Biochemist: The target is a bacterial DUF3303 domain-containing protein: MLYMIIERFHPHQLRTLYQRFDEKGRMLPEGVRYINSWIDENVTVCYQVMESESIEQLQEWVGRWNDLADFEIIPLITSAQAKEKVLGGK

The starting nanobody, numbered sequentially along its chain, is: QVQLVESGGGLVRTGGSLRLSCAASGSISSISVAKWYRQAPGLQREWIATIGGNGDTSYASSVEGRFTGSRENEETVYLYLNNLEPEDTAVYYCEVSLGPFMPDYWGQGTQVTVSS

Folding the sequences together gives this model.
């Protein structure tokens, strides 16, 4: 299942985030995949797409990073799935 | 565009040594974390080594003491394969991470063949 992760960096924590990544990598638990991410122009928020087998596994990953940023998790569907949800139901 | 160039594979006799190389090109970002994997015919891909940005290394028990990973510079890492055995025959792959907000990148692999 796909998720949008909105990561709002805590003040002055970006350097620490890069340092932790440089030491430990992304630290993905089993069943969680990184897809891609985009950063706002002022480098205050990251918009990241991830795939996870469950929200619990994704929350485990968030717990490894949420000392450095605030996280919001939004379940996603594809455009095709959205079309079916709107038009295919009774 | 980031390209990984893996090299250094080849045919070697039991007890021999090789140095594998993994170089990232076409990117301004330096290698943050590199991992080495291998896949023997008919087997699942196996993690064998991690090289962190600070130079820390870790190894799978199957290769610890025989294989050594190192960082040449910000764009290149090595894996030294020593005391090779026929069961080390595999395609060796490098995976690199350039940063927390970028995808991970994989090479096409380099063949290592250890003759008895």
């Amino acid at each position: 299942m796909l998720y949008m992760i909105i990561e709002r960096f805590h003040p002055h924590q970006l350097r620490t985030l890069y340092q932790r990544f440089d030491e430990k990598g992304r630290m993905l638990p089993e069943g969680v995949r990184y897809i891609n991410s985009w950063i706002d122009e002022n480098v205050t928020v990251c918009y990241q797409v991830m795939e996870s087998e469950s929200i619990e596994q994704l929350q485990e990953w968030v717990g490894r990073w949420n000392d450095l940023a605030d996280f919001e998790i939004i379940p996603l569907i594809t455009s095709a799935q959205a079309k079916e949800k709107v038009l295919g139901g009774k | 565009q980031v390209q990984l160039v893996e090299s250094g594979g080849g045919l070697v006799r039991t007890g021999g040594s090789l140095r594998l190389s993994c170089a990232a090109s076409g990117s301004i970002s330096s290698i943050s974390v590199a991992k080495w994997y291998r896949q023997a015919p008919g087997l699942q891909r196996e993690w064998i080594a991690t090289i962190g940005g600070n130079g820390d290394t870790s190894y799978a028990s199957s290769v610890e003491g025989r294989f050594t990973g190192s960082r040449e510079n910000e764009e290149t890492v090595y894996l030294y394969l020593n005391n090779l055995e026929p069961e080390d025959t595999a395609v060796y792959y490098c995976e690199v991470s350039l940063g927390p907000f970028m995808p991970d990148y994989w090479g096409q692999g380099t063949q290592v063949t250890v003759s008895s």

Structural biologist: All structures and changes in binding discussed here are computed predictions, not measurements.

Biochemist: What does L98->I do in the binder's CDR3?

Structural biologist: Predicted affinity is essentially unchanged. Leucine makes no consistent contact with the target, and isoleucine only grazes its F21. The starting design remains the running best.

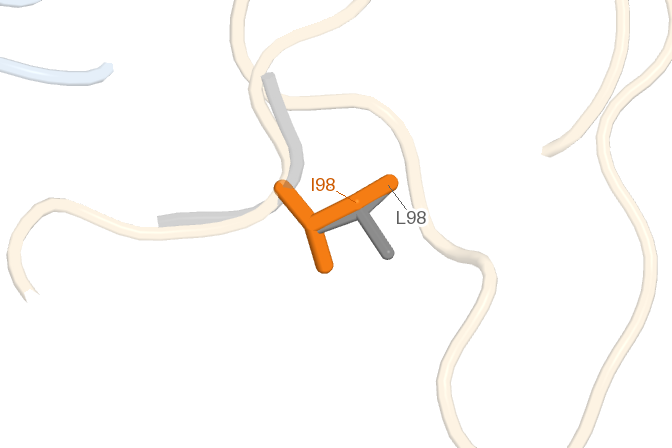
L98->I is shown with the old side chain gray and the new orange; target residues, blue in close-ups, are too distant to be drawn here. In every panel, a dashed line is a polar contact in that particular model; only those that persist from model to model count as bonds in the text.

Biochemist: And S97->Y, next door?

Structural biologist: That mutation is predicted to diminish binding. Both serine and tyrosine rest against F21, on a target helix. The ring finds no new partner and may be too bulky for this spot.

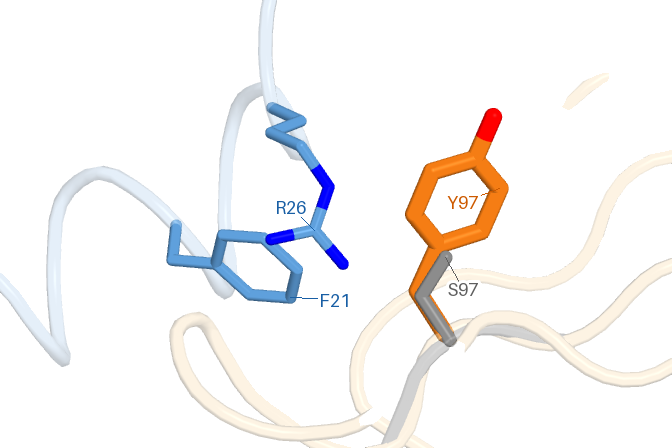
S97->Y is shown with target F21 and R26.

Biochemist: What about P100->L with P103->L, also in CDR3?

Structural biologist: Predicted affinity decreases. L100 keeps proline's contacts with target L17, Y18 and F21, and its backbone hydrogen bond to R26. Position 103 shifts from target Y34 to N36, while binder F101 loses target L17. The prolines may hold the loop in shape, but this variant cannot separate their roles.

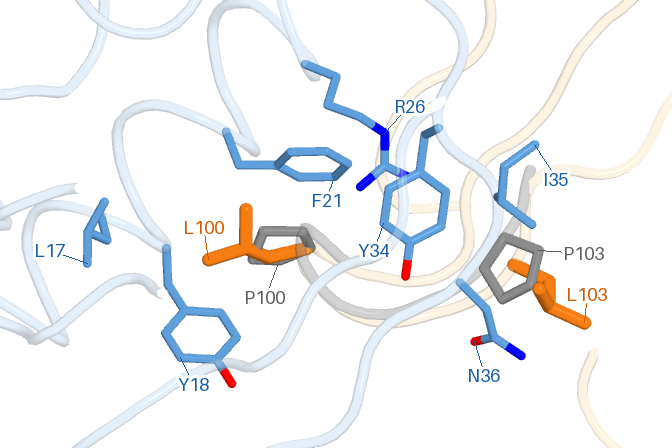
P100->L and P103->L are shown with target residues including L17, Y18, F21, Y34 and N36.

Biochemist: How does G99->R fare in the same loop?

Structural biologist: Predicted affinity is lower. Like glycine, arginine only brushes target F21 and R26. Binder F101 loses its backbone hydrogen bond to target S37, and binder G53 switches its backbone bond from D22 to E23. A long positive side chain near R26 may unsettle the fit.

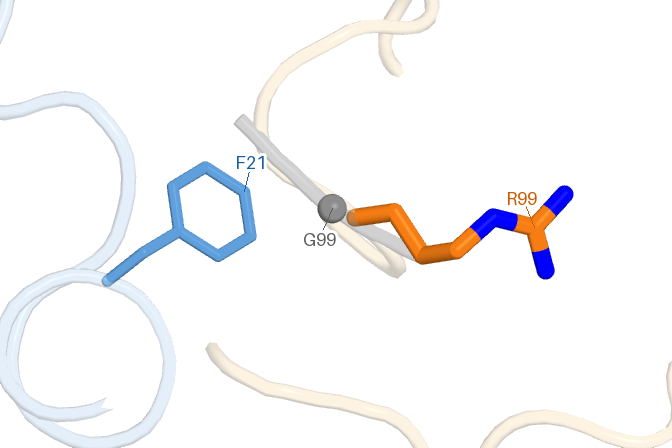
G99->R is shown with target F21.

Biochemist: What happens with G53->K, in CDR2?

Structural biologist: It is predicted to boost binding. The backbone-to-backbone hydrogen bond with target D22 persists, and the lysine side chain now lies against that residue too. Its positive charge plausibly suits this acidic stretch of helix. This variant becomes the running best.

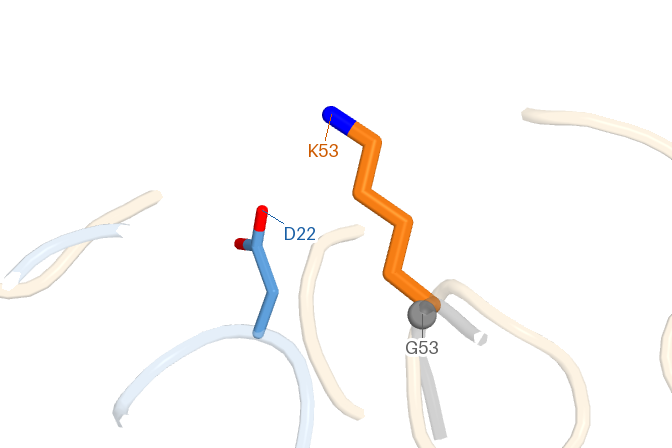
G53->K is shown with target D22.

Biochemist: Suppose we add D56->A in CDR2 and G99->H.

Structural biologist: Predicted affinity stays about level. Alanine replaces a negative charge near target E23 with a direct contact, and histidine reaches target Y18. Binder P103 gains target N36, but binder F101 loses Y18. Gains and losses may cancel, and neither mutation is kept.

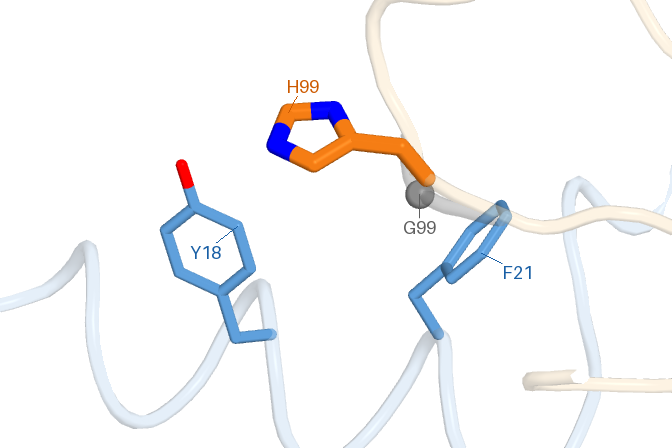
G99->H is shown with target Y18 and F21.

Biochemist: And D56->G alone?

Structural biologist: There is no appreciable change in predicted binding. Glycine removes the like-charge pairing with target E23 and makes no lasting contact, so that repulsion seems to cost little. D56 stays.

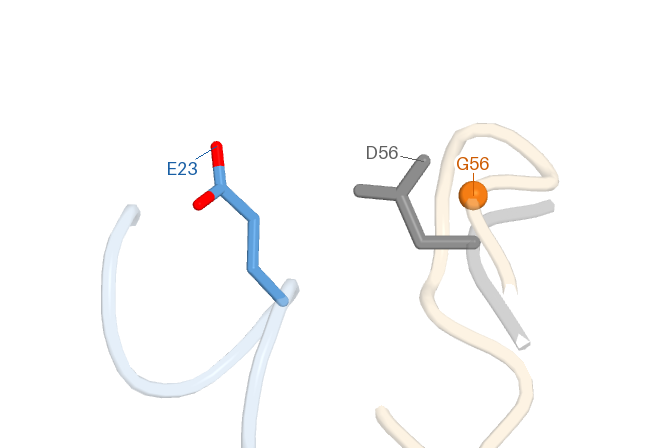
D56->G is shown with target E23.

Biochemist: What comes of G52->A in CDR2 together with G99->D?

Structural biologist: Predicted affinity increases, and both mutations enter the running best. G52 only skims target D22 and E23, whereas alanine's methyl group settles against E23. D99 lightly touches target Y18, F21 and R26, and its charge may suit the arginine, though no salt bridge appears. Binder D56 is also no longer close to E23. Neither mutation can be credited individually.

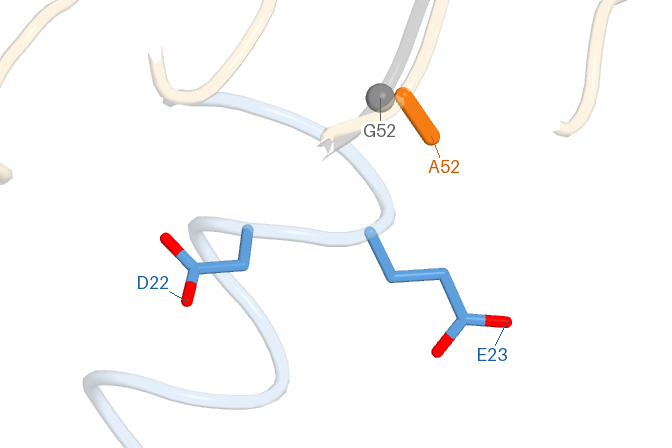
G52->A is shown with target D22 and E23.

Biochemist: How about S97->L?

Structural biologist: Predicted affinity is higher, making this the running best. Leucine keeps serine's contact with target F21 and extends to G25 in the adjoining loop, while binder P103 picks up target N36. A medium-sized aliphatic side chain seems to fit this surface in a way tyrosine does not.

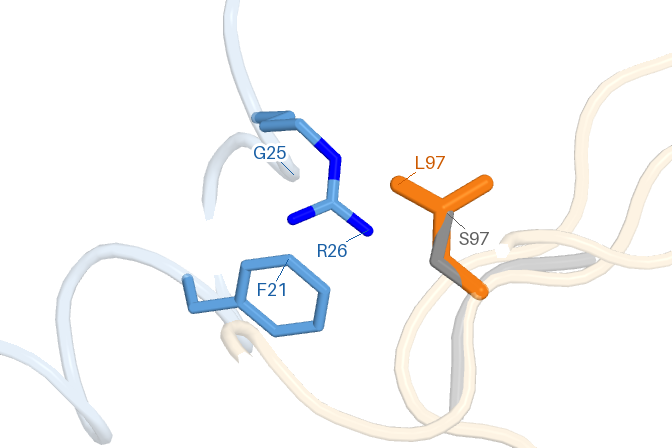
S97->L is shown with target F21, G25 and R26.

Biochemist: What does P100->M do?

Structural biologist: Predicted affinity falls. Methionine retains proline's partners and reaches target W65, and binder D99 and D104 make additional contacts with target R26. Yet binder F101 again loses target L17. Proline's compact, rigid ring may position its neighbor in a way that outweighs extra reach, so it stays.

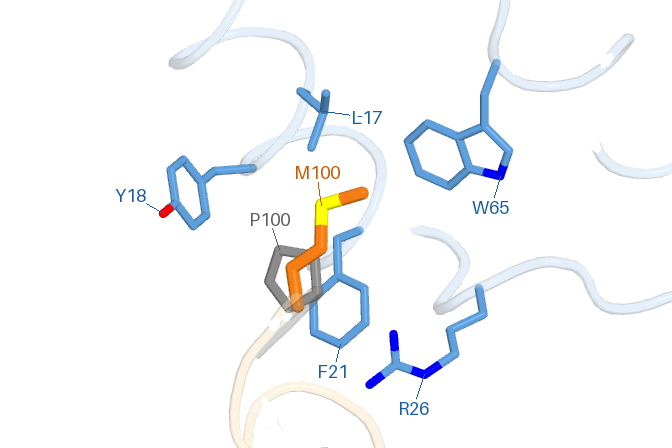
P100->M is shown with target L17, Y18, F21, R26 and W65.

Biochemist: What if K53->G and L97->S restore those starting residues?

Structural biologist: The pair is predicted to diminish binding. In the running best, K53 also forms a salt bridge with target D22; glycine keeps only the backbone bond. Serine still meets target F21 but loses G25. This agrees with the separate gains from lysine and leucine, and both are retained.

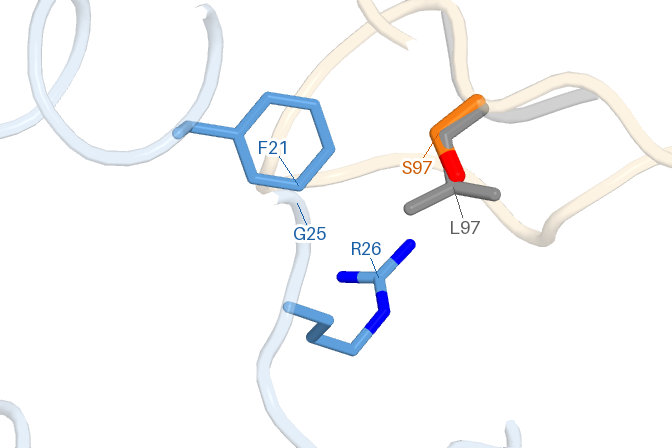
L97->S is shown with target F21, G25 and R26.

Biochemist: And P100->V with D104->Y, in CDR3?

Structural biologist: Predicted affinity is far lower. The running best has P100 against the target's helix and D104 in a salt bridge with target R26. Tyrosine cannot supply that charge, but the variant's binding arrangement is too uncertain to describe new contacts or apportion the loss.

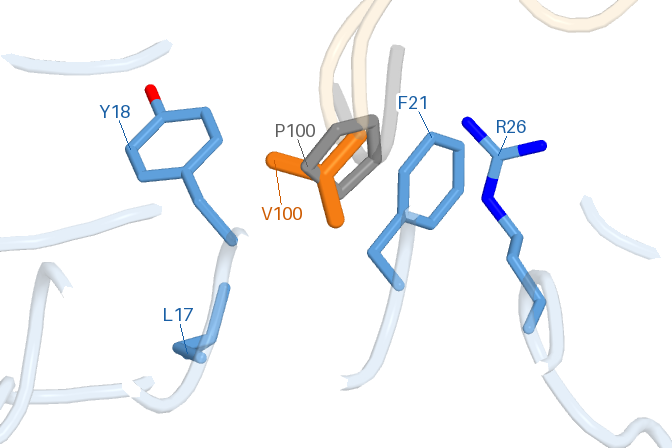
P100->V is shown with target L17, Y18, F21 and R26.

Biochemist: What is the effect of L97->A?

Structural biologist: Predicted affinity decreases. Alanine touches target F21 but, like serine, falls short of G25. Being nonpolar is apparently not enough without leucine's reach.

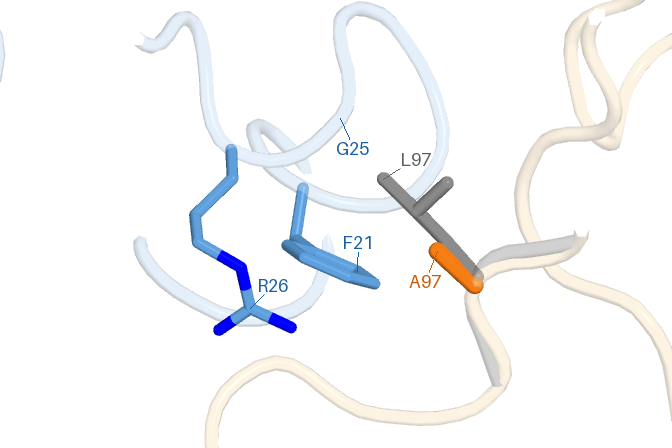
L97->A is shown with target F21, G25 and R26.

Biochemist: How do A52->Y in CDR2 and F101->M in CDR3 fare together?

Structural biologist: They are predicted to diminish binding sharply. F101 nestles among target F9, L17, Y18, I39 and C46. Methionine keeps the backbone bonds to Y34 and S37 but loses L17 and C46. Tyrosine adds target K24 to the E23 contact, while binder V33 loses its contact with target D22 and K53 loses its backbone bond there. A less well filled hydrophobic pocket, crowding at CDR2, or both could be responsible.

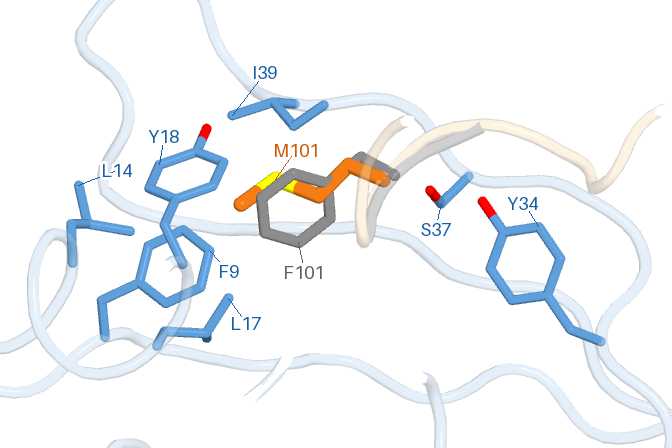
F101->M is shown with target residues including F9, L17, Y18 and I39.

Biochemist: What about S32->R, in CDR1?

Structural biologist: Predicted affinity is much the same. Arginine keeps the contact with target F21 and replaces serine's hydrogen bond to D22 with a salt bridge, but binder K53 loses its own bridge to D22. One charge pair seems simply to replace another, and S32 stays.

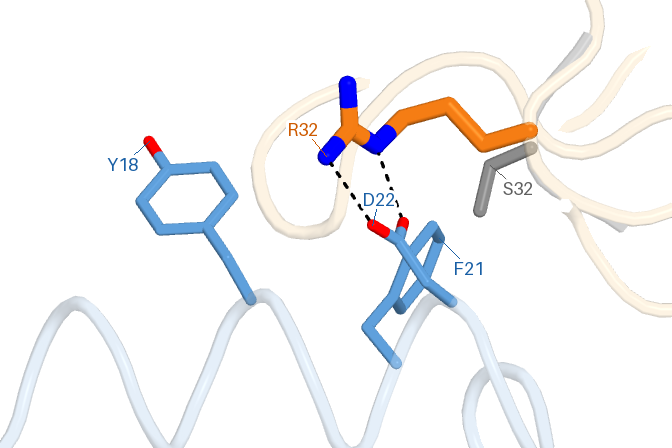
S32->R is shown with target Y18, F21 and D22.

Biochemist: And K53->N with P100->W?

Structural biologist: Predicted affinity is lower. Asparagine stays against target D22 and keeps the backbone bond, but cannot form the salt bridge. Tryptophan retains proline's partners, hydrogen bonds to target E7 and reaches W61 and W65. Elsewhere, binder K35, L97 and D99 gain contacts, but S32 loses target F21, and F101 loses L17 and its bond to S37. The lost charge or the disturbed loop could each outweigh these additions, and neither mutation is kept.

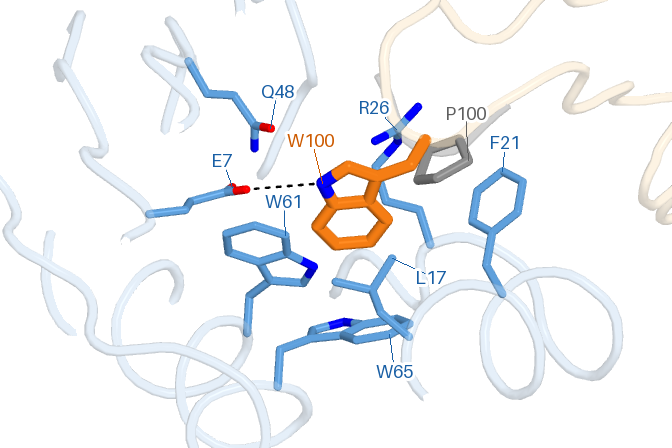
P100->W is shown with target residues including E7, L17, F21, W61 and W65.

Biochemist: Which design comes out best overall?

Structural biologist: The one carrying G52->A, G53->K, S97->L and G99->D. Its predicted affinity is far higher than the starting nanobody's, and its interface is modelled with confidence. Its sequence is: QVQLVESGGGLVRTGGSLRLSCAASGSISSISVAKWYRQAPGLQREWIATIAKNGDTSYASSVEGRFTGSRENEETVYLYLNNLEPEDTAVYYCEVLLDPFMPDYWGQGTQVTVSS

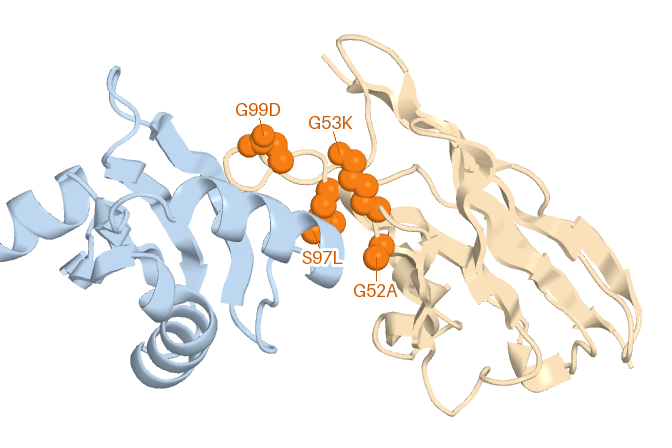
The final complex is shown with the target pale blue, the binder pale orange and the side chains that differ from the start as orange spheres.

Biochemist: So what does this target want from a binder?

Structural biologist: The predictions favor a CDR3 that sets compact P100 against target L17, Y18 and F21, and aromatic F101 into the hydrophobic pocket between helix and strands. Backbone hydrogen bonds from binder residues 100 to 102 engage target R26, Y34 and S37. P103 lies against target Y34 and N36, and acidic D104 pairs with R26. Position 97 does best with leucine, spanning target F21 and G25.

At the acidic end of the helix, they favor lysine at binder 53 for target D22, supported by S32 and V33. Small A52 against target E23 and acidic D99 are favored as a pair. The mutations tried at binder 32 and 98, and removing the charge at 56, offer no clear predicted gain.

The predictions argue against tyrosine or small residues at 97, arginine at 99, and replacing P100, even when a larger side chain touches more of the target. F101 and D104 are best left alone too, although the large predicted losses there come from paired mutations.